Fitting a nanobody to zebrafish NUDT18

An aspartate stood out on the target, the 8-oxo-dGDP phosphatase NUDT18 from Danio rerio. It sat in a helix, hydrogen-bonded to the CDR2 loop of the starting nanobody. Every structure and binding effect here was computed, not measured.

The target sequence: MDSQSSILEENLEKILRGEGLEFDSVAEQVDPVTLRKNVCYIVGAVIFNSKEEVLMVQEAKRECYGRWYLPAGRMEECESILEALQREVREEAGIDCQPITLLLVQEQGPRWVRFIFLAEETGGSLKTTAEADDESLQAHWWDRKSPLPLRAHDILSLIDAGLKYRRNPWFPVTQPVDFPCHVVCQRLFLTFISSRADADDRLWLLMSNNNTSHHPRLPIVVSFRTYISKAVSKLIEDCMPSSYISVHIRGILGVQHNGRIPGKTDGICFNTLVLLENTEEGAEIGSPPSLETDCYRWQEVTNQGLKAKIIERIKDGSVLPFQSL

The starting nanobody: QVQLQESGGGLVQAGGSLRLSCTTSGFTFSYYAFSWFRQAPGEEREFVGAISGSGGYTDYADSVKGRFTISRDNAKNTFYLQMNSLKTEDTAVYYCAKEIFGYSYGLTDSYFDYWGQGTQVTVSS

The predicted pose of the binder on its target:
Amino acid sequence: MDSQSSILEENLEKILRGEGLEFDSVAEQVDPVTLRKNVCYIVGAVIFNSKEEVLMVQEAKRECYGRWYLPAGRMEECESILEALQREVREEAGIDCQPITLLLVQEQGPRWVRFIFLAEETGGSLKTTAEADDESLQAHWWDRKSPLPLRAHDILSLIDAGLKYRRNPWFPVTQPVDFPCHVVCQRLFLTFISSRADADDRLWLLMSNNNTSHHPRLPIVVSFRTYISKAVSKLIEDCMPSSYISVHIRGILGVQHNGRIPGKTDGICFNTLVLLENTEEGAEIGSPPSLETDCYRWQEVTNQGLKAKIIERIKDGSVLPFQSL
Amino acid sequence: QVQLQESGGGLVQAGGSLRLSCTTSGFTFSYYAFSWFRQAPGEEREFVGAISGSGGYTDYADSVKGRFTISRDNAKNTFYLQMNSLKTEDTAVYYCAKEIFGYSYGLTDSYFDYWGQGTQVTVSS
């Protein structure tokens, strides 16, 4: 019991720091996803120079020929997310870059995911029109004021997110970590907080009752036939069917991906922070919602340092936002 | 049911002060960051400032830094915008908004799940 509690607390700390965990906690058998067959991953970069001008590429594709966009493109087989980013920026803009942090994850169901990064220039030279090819016509630094014919205006909010981060960096930074995953899924850091006027808050985590591991594990929800955010709501409805439970998906604590073995490690695990609130007036606040299944249990976090870190993350912490398109 | 309601708007002379309030219900106030936005006629909505769940972190648009202060009172489930040294350019409808994610993301509508109805602030010369 104490050794299992120590392992759990260590694993929770890793997730809070964005370090990830080995993916041995899948609760169900599902077919692996395969890049370019049934999932498509996109990387995009927001890069500023010392004048806060943003790196832009002029599109070469017929449908958007001559219009401008952020450096962005599809991941290829056997790449990490970070390798794909660096390759796309080099191919389209001629620039070497170092990723700083994810700014946003965008999704359209379980099949399409876009990773937007803040990154910094570390070398290379801007692509000129003499170097135009199928990837792009050229690259420029844009002052964000001059008229520029954009491929799409969705990038303006992404550029603003990059500016916001530079002004108010969050910690820990959020970067993909090198852990294999065979499906698109979420590991749920799912919290319930019980508050009383005359006592410290009590914190509970939802834990899996899976017996395939010798230590407690956080629940895994596979993104099956729906958006990532909807999959969380379905788990809650299935195991806690009450109209008085409000589900607040606070954001992403970390992203796990490896990509090294096509068709086996093409998945992504999002470590997702979730807060449940009981909205029933007059409801007893001292205990988490009753569970209508034995697949899960509530585990109280009794380590005061860990409890304080989790509560601080909920109140003031930065988490990676996501957007379902 | 989540609700946000602004109050405290009105007419004020340039150089004057005004305090806006946003009263909230339907969620645990202290777990969320909040922002103020404003929209003048014919213009896009613009960010004014934000405050974290504990109140330990605040952020302001450059146009209001040094003149506006955001604060919160967790006992009243209310947060405030103190506006000093008002200018005619500050005339707008002011909105409060609840952030979905943690502090530092309050730049676009997609980062907010609930909005107040707005309160008019008019600064006369």
């Amino acid at each position: 019991m104490d050794s299992q509690s120590s392992i759990l607390e260590e694993n929770l700390e890793k997730i809070l720091r964005g370090e990830g965990l080995e993916f041995d906690s899948v609760a169900e058998q599902v077919d692996p996803v395969t890049l370019r067959k049934n999932v498509c991953y996109i990387v995009g970069a927001v890069i500023f120079n010392s004048k806060e001008e943003v790196l832009m590429v002029q599109e070469a594709k017929r449908e958007c020929y001559g219009r401008w966009y952020l450096p962005a493109g599809r991941m290829e087989e056997c790449e990490s997310i970070l390798e794909a980013l660096q390759r796309e920026v080099r191919e389209e803009a001629g620039i070497d870059c170092q990723p700083i942090t994810l700014l946003l994850v965008q999704e359209q169901g379980p099949r399409w995911v876009r990773f937007i990064f803040l990154a910094e220039e570390t070398g290379g030279s801007l692509k000129t029109t003499a170097e135009a090819d199928d990837e792009s016509l050229q690259a420029h630094w844009w002052d964000r004021k001059s008229p520029l014919p954009l491929r799409a205006h969705d990038i303006l909010s992404l550029i603003d997110a990059g500016l916001k981060y530079r002004r108010n960096p969050w910690f820990p930074v959020t970067q993909p970590v090198d852990f294999p995953c065979h499906v698109v899924c979420q590991r749920l850091f799912l919290t319930f907080i019980s508050s009383r006027a005359d006592a410290d808050d009590r914190l509970w985590l939802l834990m899996s009752n899976n017996n395939t591991s010798h230590h407690p594990r956080l629940p895994i929800v596979v993104s099956f036939r729906t958006y990532i955010s909807k999959a969380v709501s379905k788990l809650i409805e299935d195991c806690m069917p009450s109209s008085y439970i409000s589900v607040h998906i606070r954001g992403i604590l970390g992203v796990q991906h490896n990509g090294r073995i096509p068709g086996k490690t093409d998945g992504i695990c999002f470590n997702t922070l979730v807060l449940l609130e009981n909205t029933e007036e007059g409801a007893e606040i001292g205990s988490p919602p009753s569970l209508e299944t034995d697949c899960y249990r509530w585990q109280e976090v009794t380590n005061q340092g860990l409890k304080a870190k989790i509560i601080e993350r909920i109140k003031d912490g930065s988490v990676l936002p996501f957007q379902s398109l | 049911q989540v609700q946000l309601q602004e109050s405290g708007g009105g007419l004020v002379q340039a150089g004057g002060s005004l305090r806006l309030s946003c009263t909230t219900s339907g969620f645990t106030f202290s777990y969320y960051a909040f922002s103020w936005f404003r929209q003048a006629p014919g213009e896009e909505r613009e960010f004014v400032g934000a405050i974290s769940g504990s109140g330990g972190y605040t952020d302001y648009a450059d146009s209001v830094k040094g003149r506006f202060t955001i604060s919160r009172d967790n006992a009243k489930n209310t947060f405030y915008l103190q506006m000093n040294s008002l200018k005619t350019e500050d005339t707008a409808v002011y909105y409060c908004a609840k952030e979905i994610f943690g502090y530092s993301y309050g730049l676009t509508d997609s980062y907010f799940d609930y909005w107040g109805q707005g309160t008019q602030v008019t600064v006369s010369s």

Numbering runs sequentially along each chain, not by an antibody scheme, which makes that aspartate D316. All mutations were made in the binder.

Round one combined T28K in CDR1 with G56R and Y57R in CDR2, and predicted binding improved. T28 had hydrogen-bonded to target E277; the lysine kept the bond made through its own backbone and also reached the backbone of target I193. G56 had no steady contact, whereas R56 formed salt bridges with target E312 and D316. Y57 had rested against D316, and R57 hydrogen-bonded to its backbone. Positive charge plausibly suited this acidic patch, though no mutation could be credited alone. This became the running best.

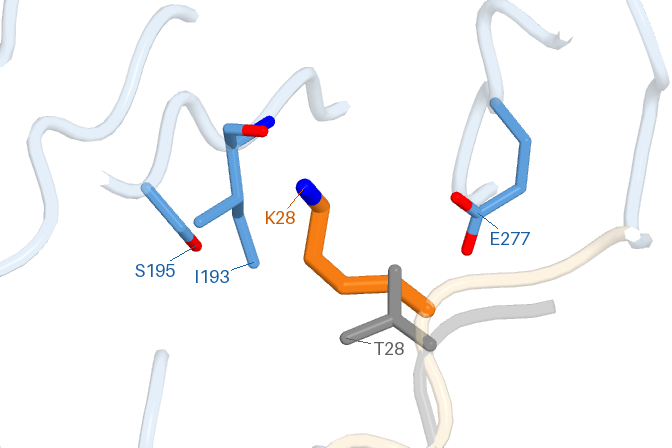
T28K near target I193, S195 and E277, with the old side chain gray, the new one orange and target residues blue. Dashes in these pictures mark polar contacts in a single prediction; the text goes by what most predictions agree on, which may be fewer bonds.

In round two, K28T and R57Y came with E99D in CDR3, and the modelled interaction got weaker. The reversions gave up the hydrogen bonds to the backbones of target I193 and D316, while neither acid at binder position 99 had a steady partner. Those lost bonds may have mattered, but so might the shorter side chain within CDR3. The running best stood.

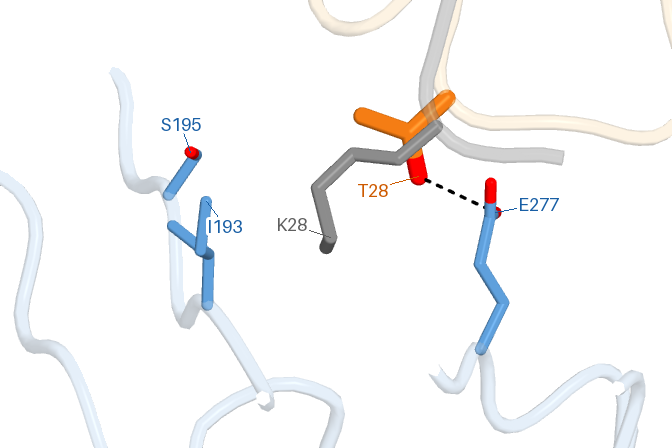
K28T beside target I193, S195 and E277.

Round three tried F27N and Y32N in CDR1, with a strongly negative predicted effect. Y32 had lain against target H248, R250 and L275 and hydrogen-bonded to E277; the small asparagine only grazed R250 and E277. Position 27 was marginal to the interface either way. Losing the broad tyrosine ring was a likely cause, although F27 may have supported the loop. Both mutations were dropped.

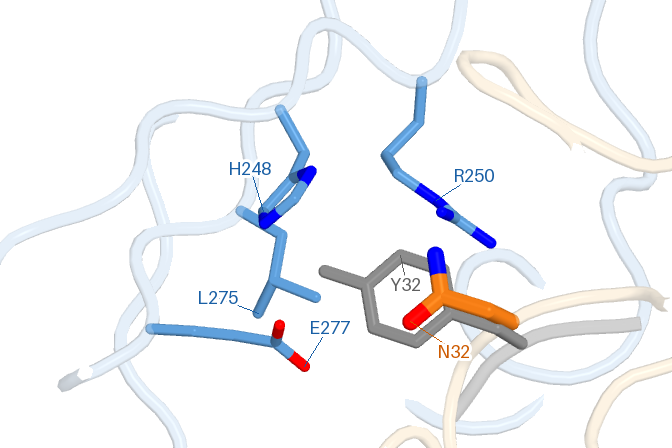
Y32N with target H248, R250, L275 and E277.

A33S, alone in round four, reduced predicted binding. This CDR1 alanine had no steady target contact, and the serine merely brushed target K315, D316 and G317. The nanobody shifted, however, and its K28 lost hydrogen bonds to target I193 and E277. That rearrangement may have cost more than the hydroxyl offered, and alanine stayed.

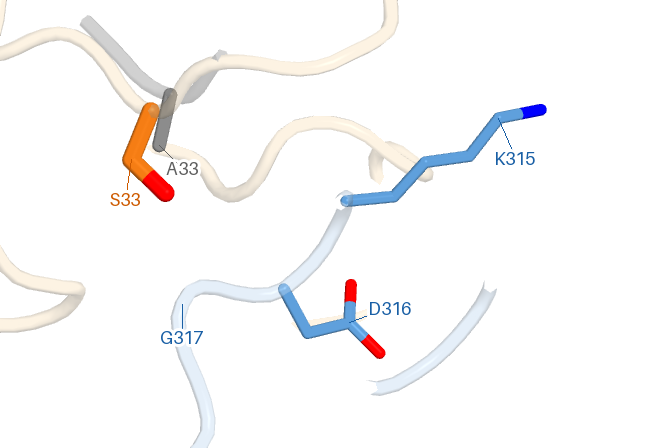
A33S near target K315, D316 and G317.

Round five made K28Q and left predicted binding essentially unchanged. Glutamine preserved the lysine's contacts with target I193 and E277 and added hydrogen bonding to S195. Reach and polarity therefore seemed more relevant here than positive charge. The running best kept lysine.

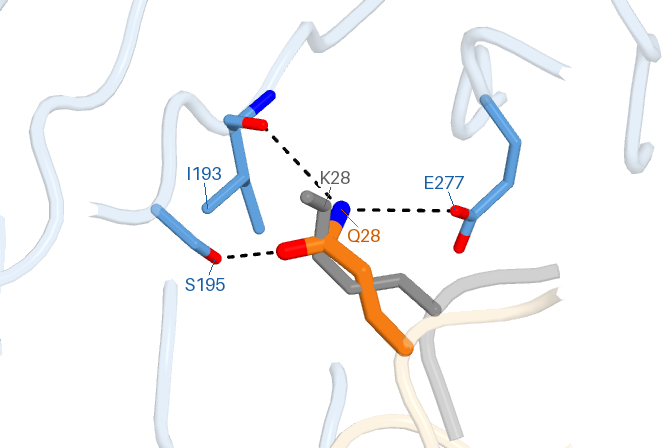
K28Q with target I193, S195 and E277.

With K98R at the base of CDR3 in round six, the modelled interaction got slightly stronger. Both side chains only skimmed target H248, and elsewhere binder K28 traded its hydrogen bond with target I193 for one with S195. The contacts did not explain the gain. R98 joined the running best.

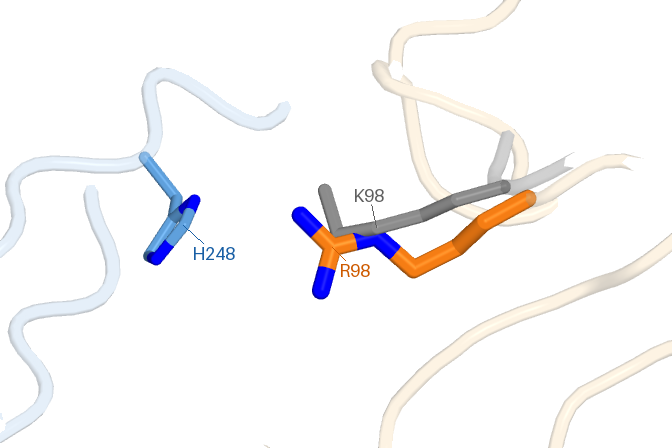
K98R beside target H248.

Round seven paired D59Y in CDR2 with S110E in CDR3, and the predicted effect was negative. D59 had formed a salt bridge with target R167; tyrosine instead leaned on target K164 and N168. E110 turned a glancing contact with target Q323 into a hydrogen bond. Removing an acid from a basic patch may have hurt, but the two mutations could not be separated, and neither was kept.

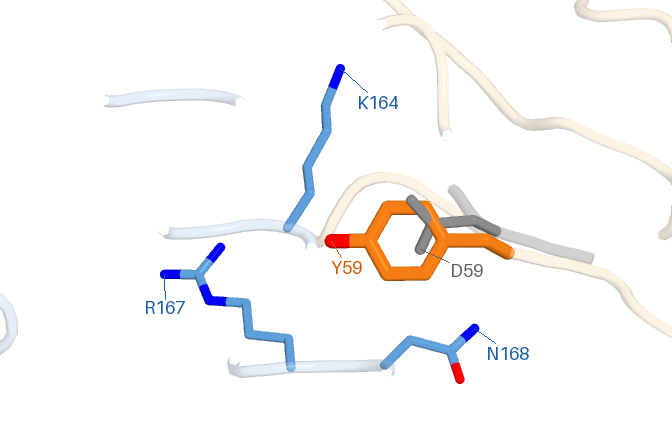
D59Y near target K164, R167 and N168.

In round eight, Y103S in CDR3 probably reduced predicted binding. The tyrosine had hydrogen-bonded to target N168, with its backbone bonded to target G317 and S318. Serine made only faint contact with G317, V319 and P321, suggesting that the large side chain helped seat this stretch of loop. Y103 remained.

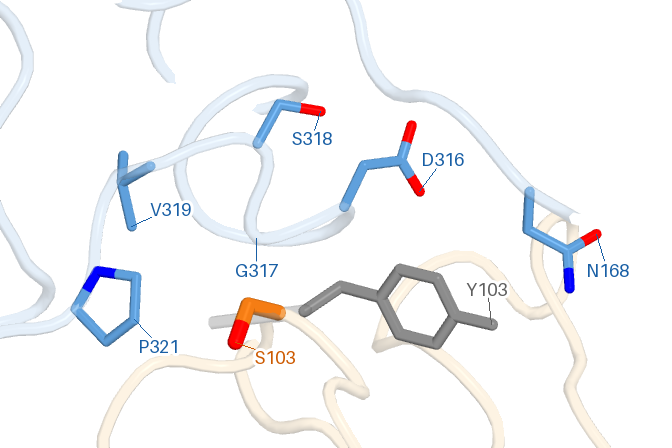
Y103S among target N168, G317, S318, V319 and P321.

Round nine introduced F101W in CDR3, and the modelled interaction weakened. Phenylalanine had nestled against target R250, G251, P321 and F322. Tryptophan retained these neighbours and added I249, while binder Y32 lost touch with target L275. The bulkier ring may have disturbed the surrounding fit, and it was set aside.

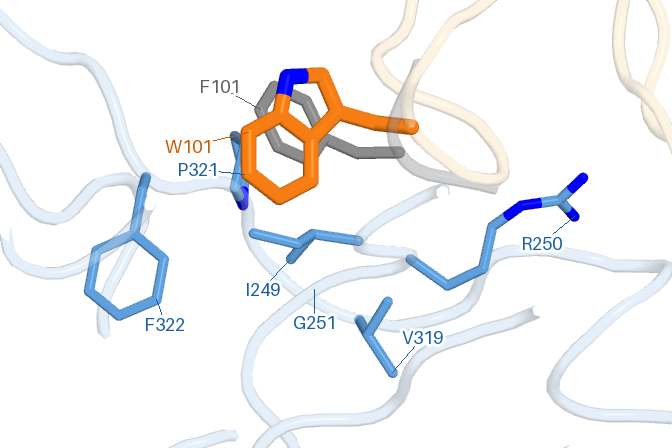
F101W with target I249, R250, G251, P321 and F322.

Round ten brought A33S together with G106P in CDR3, and predicted binding was about the same. Position 33 had no steady target contact with either residue, and proline, like glycine, scarcely met target K164. The contacts did not reveal why the earlier penalty of A33S was absent; both the proline and R98 were new since then. Neither mutation from this round was carried forward.

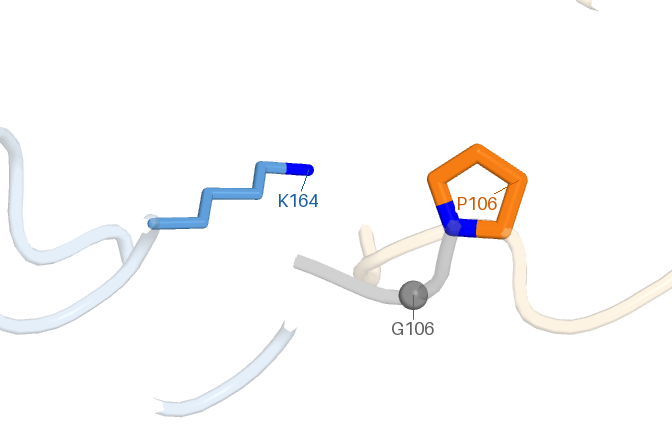
G106P beside target K164.

F34M in CDR1, in round eleven, had a slightly positive predicted effect. Neither residue made steady contact with the target. This position usually points into the nanobody core, so methionine may have adjusted how the loops sat. Binder R98 gained a salt bridge with target E277, and binder G102 a backbone hydrogen bond with target R250, although other contacts were lost. This design became the running best.

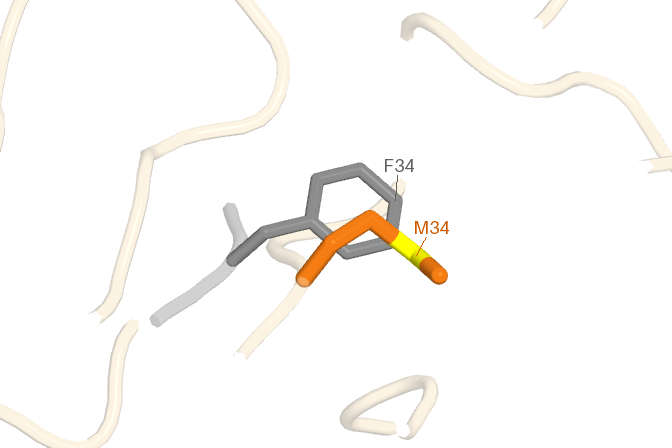
F34M, with no target residue close enough to be drawn.

Round twelve combined D59Y with D109E in CDR3, leaving predicted binding roughly unchanged. In this running best, D59 simply rested against target K164, and tyrosine did likewise. Position 109 had no steady partner before or after. Unlike in round seven, D59 had no salt bridge to lose, which might explain the tolerance. Both aspartates stayed.

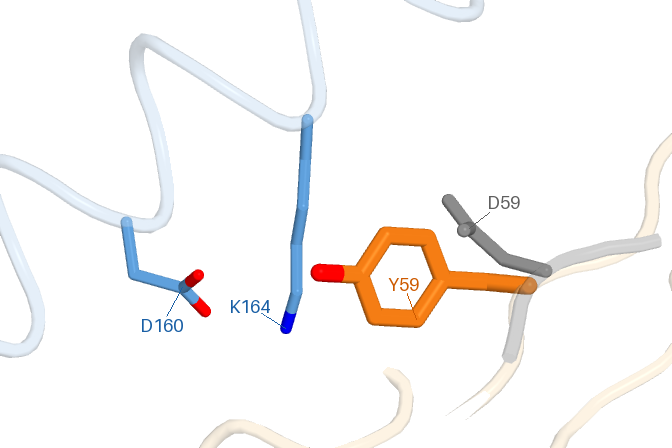
D59Y near target D160 and K164.

For I100D in CDR3, in round thirteen, the predicted effect was about neutral. Isoleucine had lain against target H248; aspartate did too and added a hydrogen bond to it. Meanwhile binder R98 lost its salt bridge with target E277, so gains and losses may have cancelled. Isoleucine was retained.

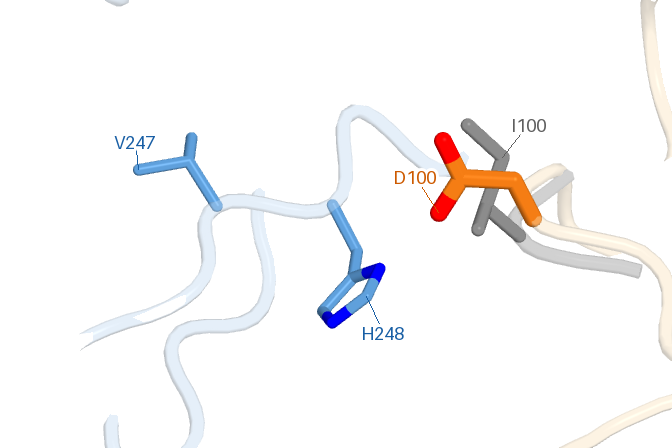
I100D with target V247 and H248.

Round fourteen joined F101W with D109E, and the modelled interaction was about as strong as before. F101 now lay against target I249, and tryptophan extended that contact to F322. Position 109 again had no steady contact, and binder R56 lost its salt bridge with target E312. The extra ring surface brought no evident benefit, and the running best stood.

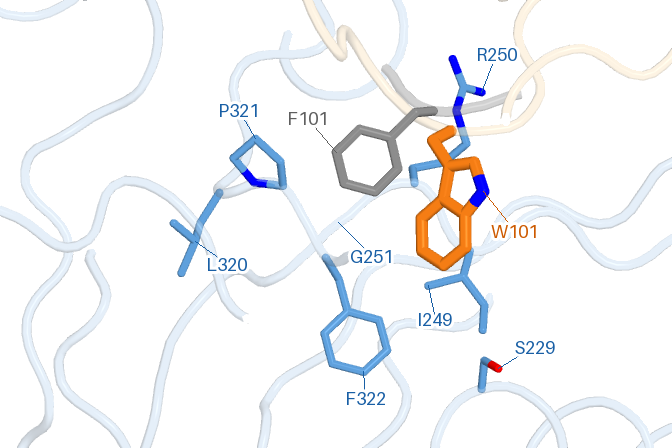
F101W among target I249, R250, P321 and F322.

The best design overall came from round eleven and carried T28K, F34M, G56R, Y57R and K98R. Its predicted binding was greatly improved over the start, and its interface was modelled with confidence.

The final sequence: QVQLQESGGGLVQAGGSLRLSCTTSGFKFSYYAMSWFRQAPGEEREFVGAISGSGRRTDYADSVKGRFTISRDNAKNTFYLQMNSLKTEDTAVYYCAREIFGYSYGLTDSYFDYWGQGTQVTVSS

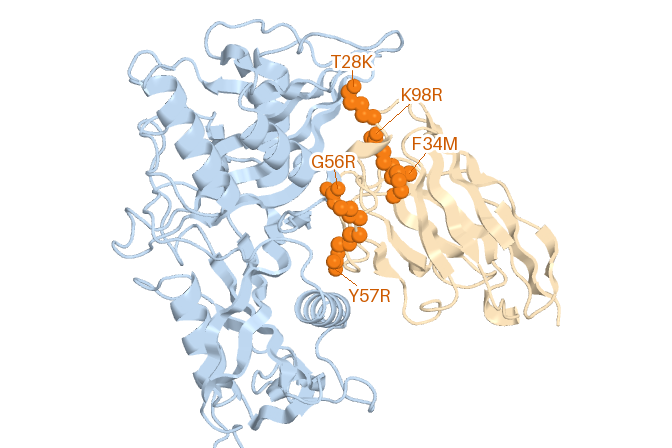
The whole final complex, with the target pale blue, the binder pale orange and side chains that differ from the start as orange spheres.

What, then, did this target want from a binder? The predictions favored a CDR2 suited to the acidic helix: R56 pairing with target E312 and D316, small residues at 52 to 54 fitting against K315 and D316, and R57 lying against W170. Those arginines arrived together with K28, where a long polar side chain, lysine or glutamine, served about equally.

The predictions also favored aromatic residues across the interface: binder Y31 against target I193, I311 and I314, Y32 against H248 and L275, F101 against I249, and Y103 and Y105 around W170. Arginine at binder position 98 and methionine at 34 each added a little. The changes to avoid, by these predictions, were replacing F27 and Y32 together with asparagine, making A33S or F101W alone, combining D59Y with S110E, and probably shrinking Y103.